# A nanobody against a bacterial transcriptional repressor

The surface this nanobody covered on its target, a bacterial transcriptional repressor, had two parts. One was a helical face near the N-terminus, where charged and hydrophobic side chains mingled. The other was a cysteine-rich patch of strand, loop and short helix further along the chain.

Target sequence: MTRDTKQRRAIREVFTREHRPLSTDEVLDAGRMLVPSLGIATVYRTINSLSAEGWIHPVDLPGEPARYERCGKPHHHHFICRGCGLAFDVAACPEDVERLAPPGFAVDAHELVLYGRCPGCCQA

Starting nanobody: QVQLVESGGGLVQAGGSLRLSCAASRRLSGFVFIAWFRQAPGKEREFVAKIIIRRGTTTYGDSVKGRFTISRDNAEYLVYLQMDSLKPEDTAVYYCAARSLLSYPGYYEVPDYWGQGTQVTVSS

Residues are numbered sequentially along each chain, without an antibody numbering scheme. All structures and binding effects here were computed rather than measured, so they may be mistaken. Each candidate was built on the best design so far, called the reference, and compared with it. Every substitution was in the binder.

## 1. F33Y and Y107D

F33Y in CDR1 and Y107D in CDR3 were together predicted to improve binding. Neither position touched the target steadily before or after, so the contacts offered no explanation. Both substitutions entered the reference.

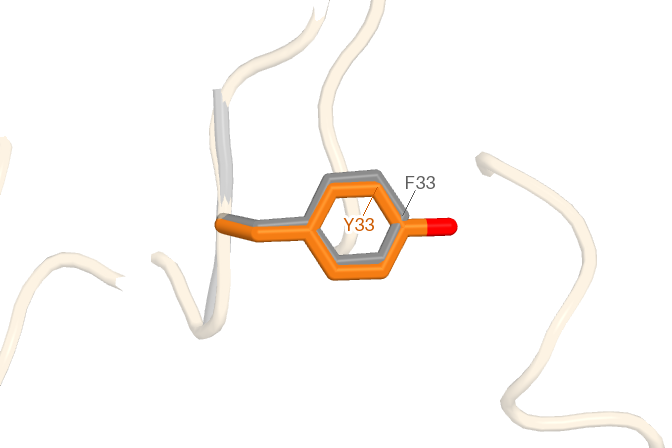
F33Y is shown with the old side chain gray and the new one orange; target residues, blue in these close-ups, are too distant to appear. Throughout, dashed lines are the polar contacts of just the one model drawn; the text follows the consensus of the predictions, so the two can differ.

## 2. R55G

With R55G in CDR2, predicted affinity stayed about level. The arginine had rested against target C84, whereas glycine only grazed target G83. New contacts elsewhere, including a hydrogen bond from binder K50 to the target's C122 backbone, may have compensated. The reference kept its arginine.

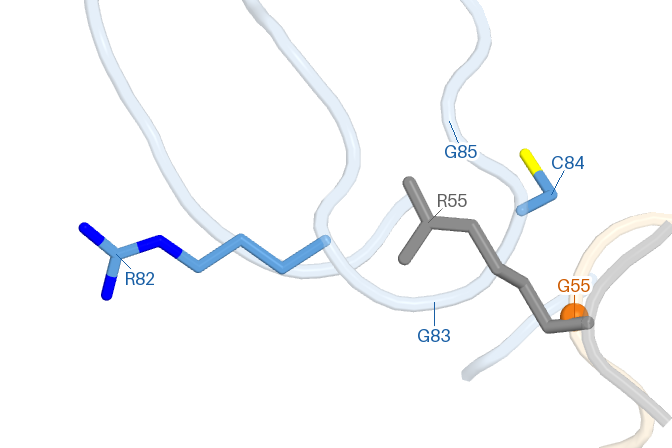
R55G is shown beside target R82, G83, C84 and G85.

## 3. E109G

E109G in CDR3 was computed to be favorable. Glutamate had lain against target P119; glycine just brushed P119 and G120, and binder Y104 gained packing against target R17. Removing a charge from beside a nonpolar proline may have helped. This candidate became the reference.

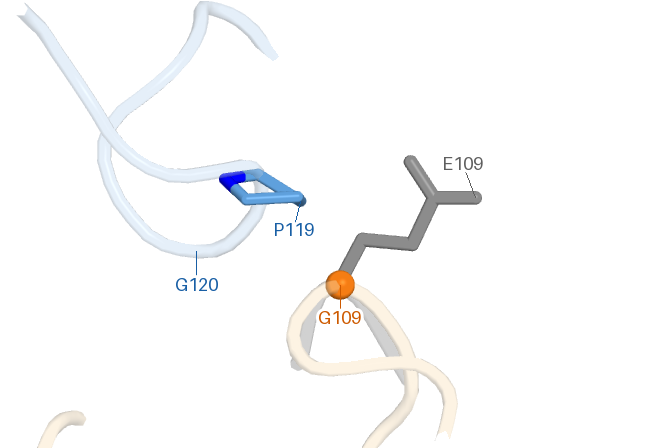
E109G is shown near target P119 and G120.

## 4. Y33W and Y108R

Y33W in CDR1, paired with Y108R in CDR3, made little difference to predicted binding. Tryptophan loosened the contact with target G120, and arginine gave up the tyrosine's packing on target F88 and P119, merely skimming P119 and Q123. The contacts did not explain why these losses were tolerated. Neither substitution was retained.

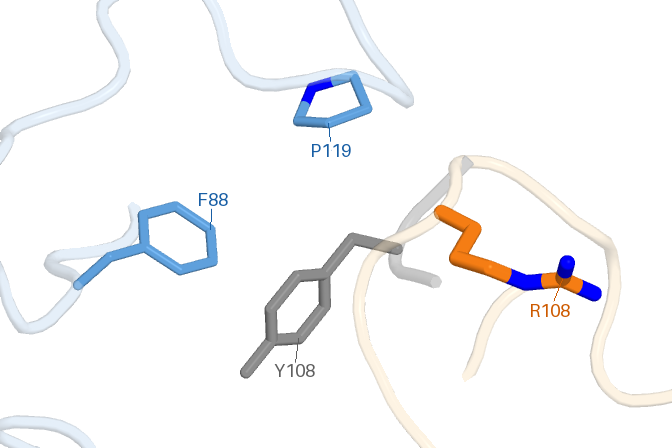
Y108R is shown with target F88 and P119.

## 5. Y33V and P105N

The candidate carrying Y33V and, in CDR3, P105N was predicted to bind better. Valine scarcely reached target G120, and asparagine lost the proline's contact with target H19. Binder L102 also lost some contacts, but binder K50 gained a hydrogen bond to the target's C121 backbone, and binder L101 reached target E26. Perhaps the loops had settled differently. Both substitutions were carried forward.

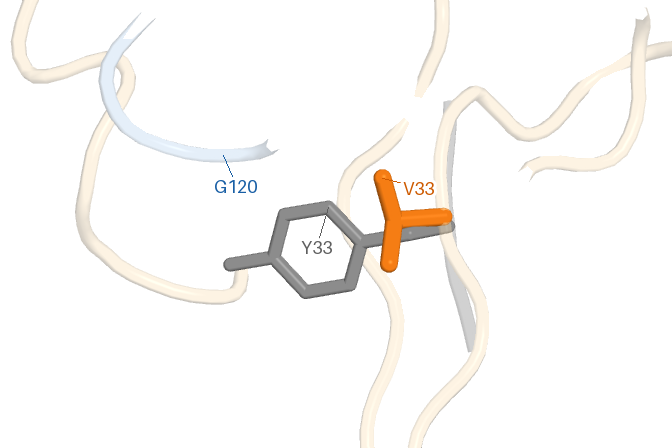
Y33V is shown next to target G120.

## 6. L102G

Predicted affinity fell sharply with L102G in CDR3. Leucine had nestled among target V14, R17, A30 and L34, and with glycine the complex could not be modelled reliably. The leucine probably served as a hydrophobic anchor on the helical face, and it stayed.

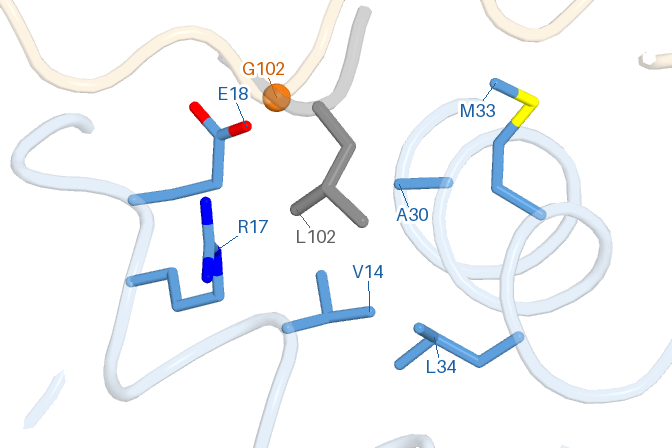
L102G is shown among target V14, R17, A30 and L34.

## 7. R26Y and V32Y

Two CDR1 substitutions, R26Y and V32Y, were computed to be strongly unfavorable. Binder Y26 still touched target M33 but lacked the arginine's hydrogen bond to that backbone and its packing on target P36. Neighboring binder R27 lost its hold on target R32 and P36. Binder Y32 extended the valine's contacts with target C84 and L86 to C118 and G120, yet more contact did not rescue the pair, which was dropped.

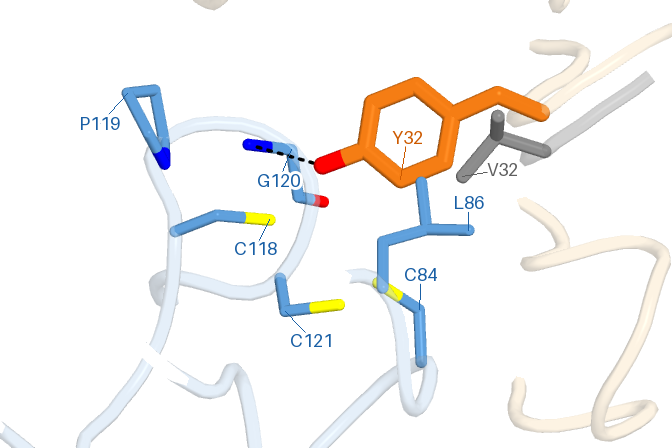
V32Y is shown against target C84, L86, C118 and G120.

## 8. R26M

On its own, R26M was predicted to impair binding. Methionine, like tyrosine, kept the packing on target M33 while losing the backbone hydrogen bond and the P36 contact. Binder R27 again lost its bond to the target's P36 backbone. Arginine's long reach and hydrogen-donating tip apparently suited this helix end, and the reference stood.

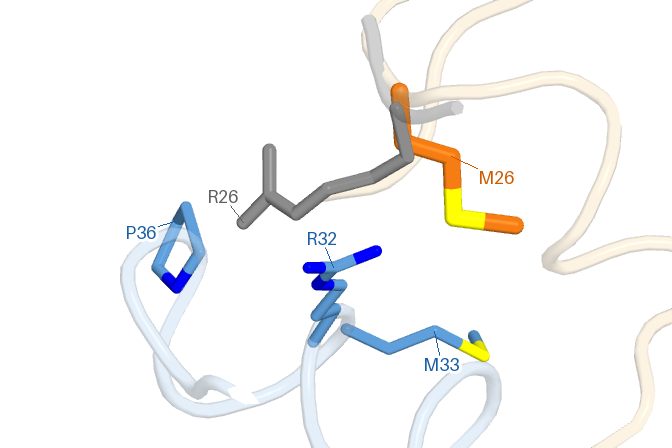
R26M is shown beside target R32, M33 and P36.

## 9. V33N and R54W

Combining V33N with R54W in CDR2 was predicted to impair binding severely. Valine had only grazed target G120, and arginine had lightly touched target E26, D29 and C84. No dependable model of the new complex emerged. Putting a bulky ring beside two acidic residues may have hurt, but the substitutions could not be separated, and both were discarded.

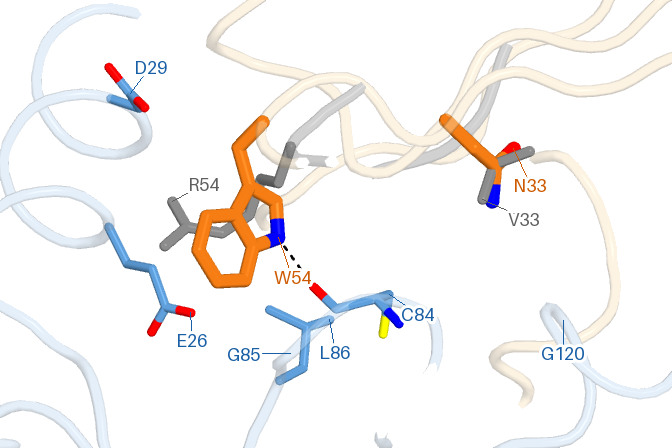
R54W and V33N are shown with target E26, D29, C84 and G120.

## 10. F31Y and S103Y

With F31Y in CDR1 and S103Y in CDR3, the candidate was predicted to bind much worse. Binder residue 31 still lay against target M33, and residue 103 kept its backbone hydrogen bond to target E18. Only binder R27's bond to the target's P36 backbone disappeared, which hardly explained so large a drop. The reference was unchanged.

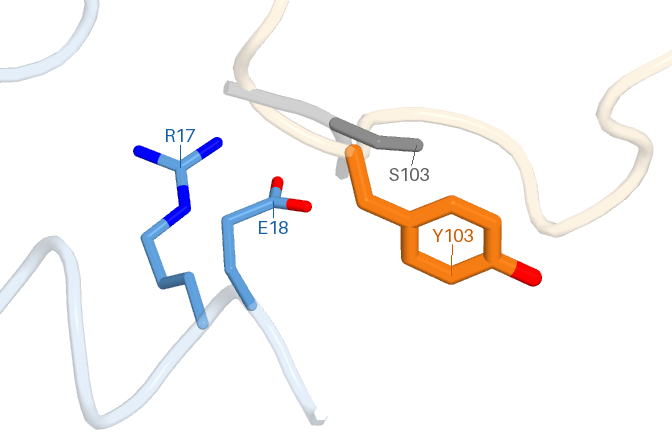
S103Y is shown near target R17 and E18.

## 11. F31L and Y108F

F31L and Y108F together were computed to be highly unfavorable. Leucine barely reached target M33, where the phenylalanine ring had packed, and binder R27 let go of target R32 and P36. Binder F108 kept target F88 but traded P119 for L86 and C118. A loosened CDR1 or a shifted CDR3 ring could have been responsible, and neither substitution was kept.

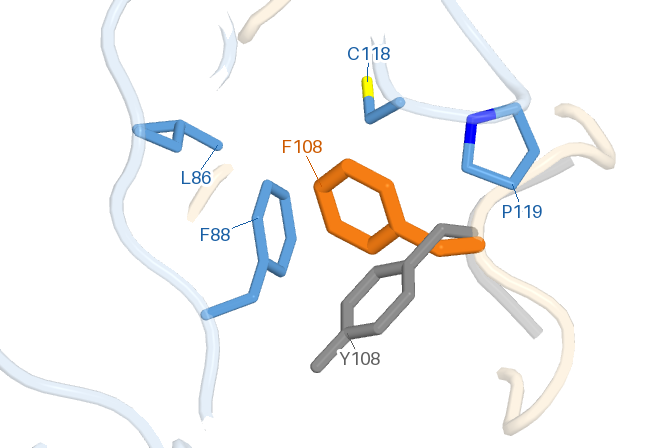
Y108F is shown among target L86, F88, C118 and P119.

## 12. G30S and L102R

G30S in CDR1, together with L102R, made predicted affinity fall steeply. Glycine had just skirted target D29 and M33, and the new complex had no reliable modelled arrangement. Arginine would bring a positive charge into the leucine's largely hydrophobic site beside target R17, a plausible cause, although the serine may have contributed. The pair was set aside.

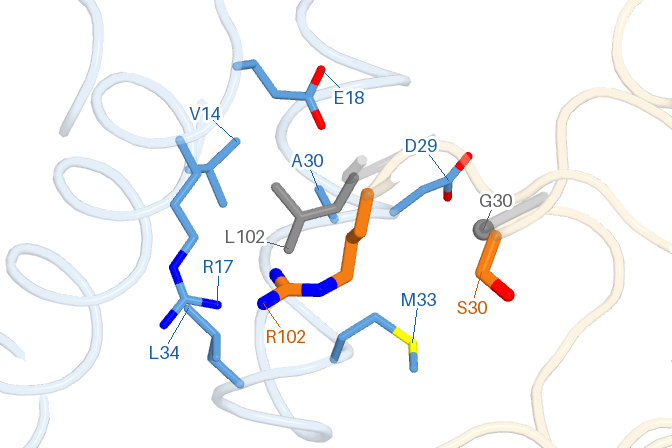
L102R and G30S are shown with target V14, R17, D29, M33 and L34.

## 13. I52S and Y108L

I52S in CDR2 and Y108L were jointly predicted to impair binding greatly. Serine exchanged the isoleucine's packing on target C84 and C121 for a hydrogen bond to the target's G83 backbone, and binder R55 lost its bond to the target's R82 backbone. Leucine preserved the contacts with target F88 and P119, so suspicion fell more on the uncovered cysteines. The reference remained.

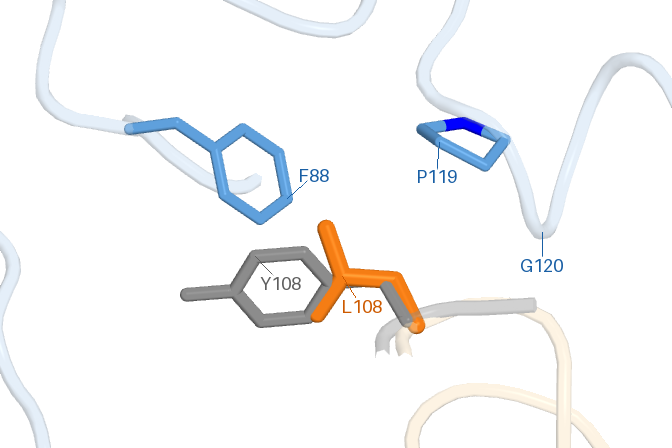
Y108L is shown beside target F88, P119 and G120.

## 14. L101V and Y108W

The CDR3 pair L101V and Y108W was predicted to bind far worse. Valine kept target D29 and A30 and formed a backbone hydrogen bond to target R20, but lost E26 and L86. Tryptophan added target L86 and a backbone bond with G120, while binder K50 lost its bond to target C121. Neither substitution went forward.

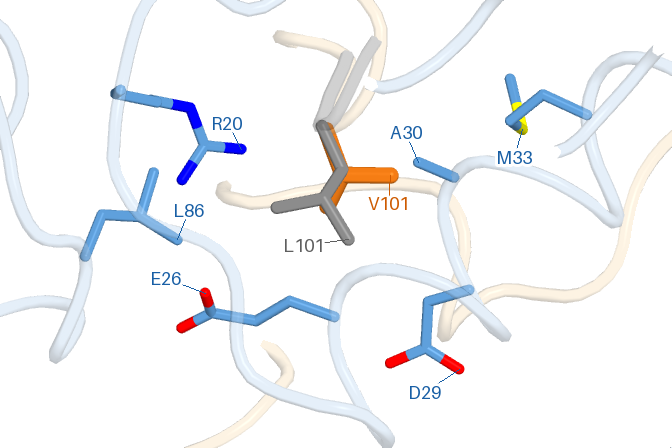
L101V is shown with target R20, E26, D29, A30 and L86.

## 15. S29G and S100G

Predicted affinity fell with S29G in CDR1 and S100G in CDR3. Binder S29 had hydrogen-bonded to target D29, which glycine's missing hydroxyl no longer allowed; binder S100 had only brushed target M33. Binder R27's bond to target P36 also went. Lost hydrogen bonds and floppier loops might both have mattered, so the cause was uncertain. The serines stayed.

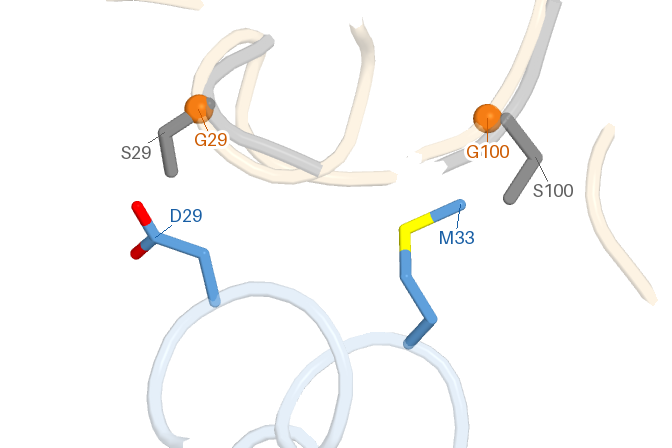
S29G and S100G are shown near target D29 and M33.

## 16. L101V

L101V alone was computed to be strongly unfavorable, so it needed no help from Y108W to do harm. Valine again lost target E26 and L86. Neither its backbone bond to target R20 nor a new salt bridge between binder R54 and target E26 compensated. Leucine's extra length probably let it span both parts of the site, and it was retained.

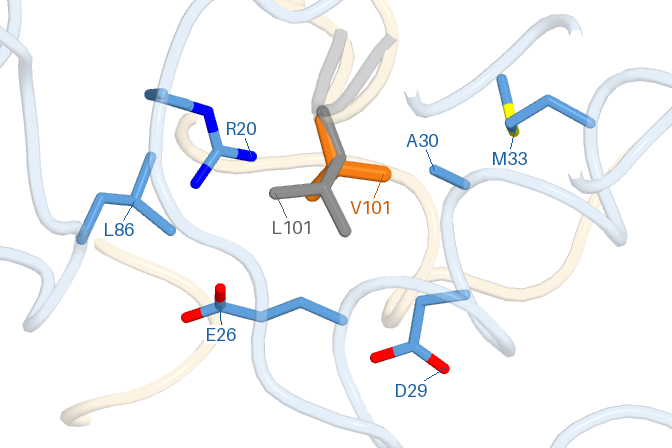
L101V is shown among target R20, E26, D29, A30 and L86.

## 17. R54L and S103T

The candidate with R54L and S103T was predicted to bind much worse. Leucine lost the arginine's light contact with acidic target E26 and D29, and threonine lost the backbone hydrogen bond to target E18. Binder R27, V32 and K50 also shed contacts, suggesting a wider shift that could not be assigned to either substitution. Both were dropped.

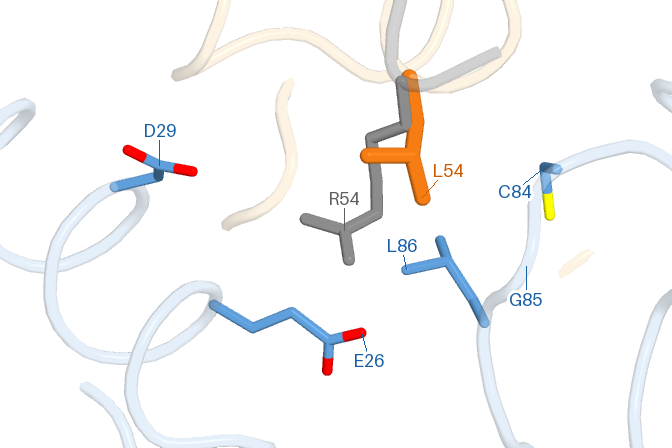
R54L is shown with target E26, D29, C84 and G85.

## What this target wanted

Candidate 5 was the best overall, carrying F33V, P105N, Y107D and E109G relative to the start. It was predicted to bind far better than the starting nanobody, with a confidently modelled interface.

Final nanobody: QVQLVESGGGLVQAGGSLRLSCAASRRLSGFVVIAWFRQAPGKEREFVAKIIIRRGTTTYGDSVKGRFTISRDNAEYLVYLQMDSLKPEDTAVYYCAARSLLSYNGDYGVPDYWGQGTQVTVSS

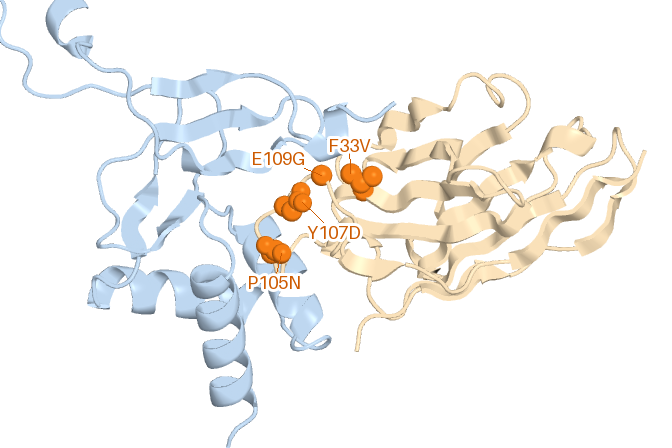
The final complex is shown with the target pale blue, the binder pale orange and the substituted side chains as orange spheres.

The predictions most clearly favored two binder leucines: L102 among target V14, R17, A30 and L34, and L101 reaching from the helical face to target L86. They also favored arginine at binder position 26, hydrogen-bonded to the target's M33 backbone.

Paired substitutions gave weaker support for binder F31 against target M33, a hydroxyl at binder 29 for target D29, hydrophobic I52 over the target's cysteines, R54 near its acidic residues, and a small serine at binder 103. Binder Y108 covered target F88 and P119, but its importance was never isolated.

The predicted gains came from positions with little or no contact in the final complex, including glycine in place of glutamate beside target P119. The predictions favored adjusting those margins, and argued against shortening either leucine, removing the hydrogen bonds of CDR1, or assuming that a larger side chain with more contacts would bind better.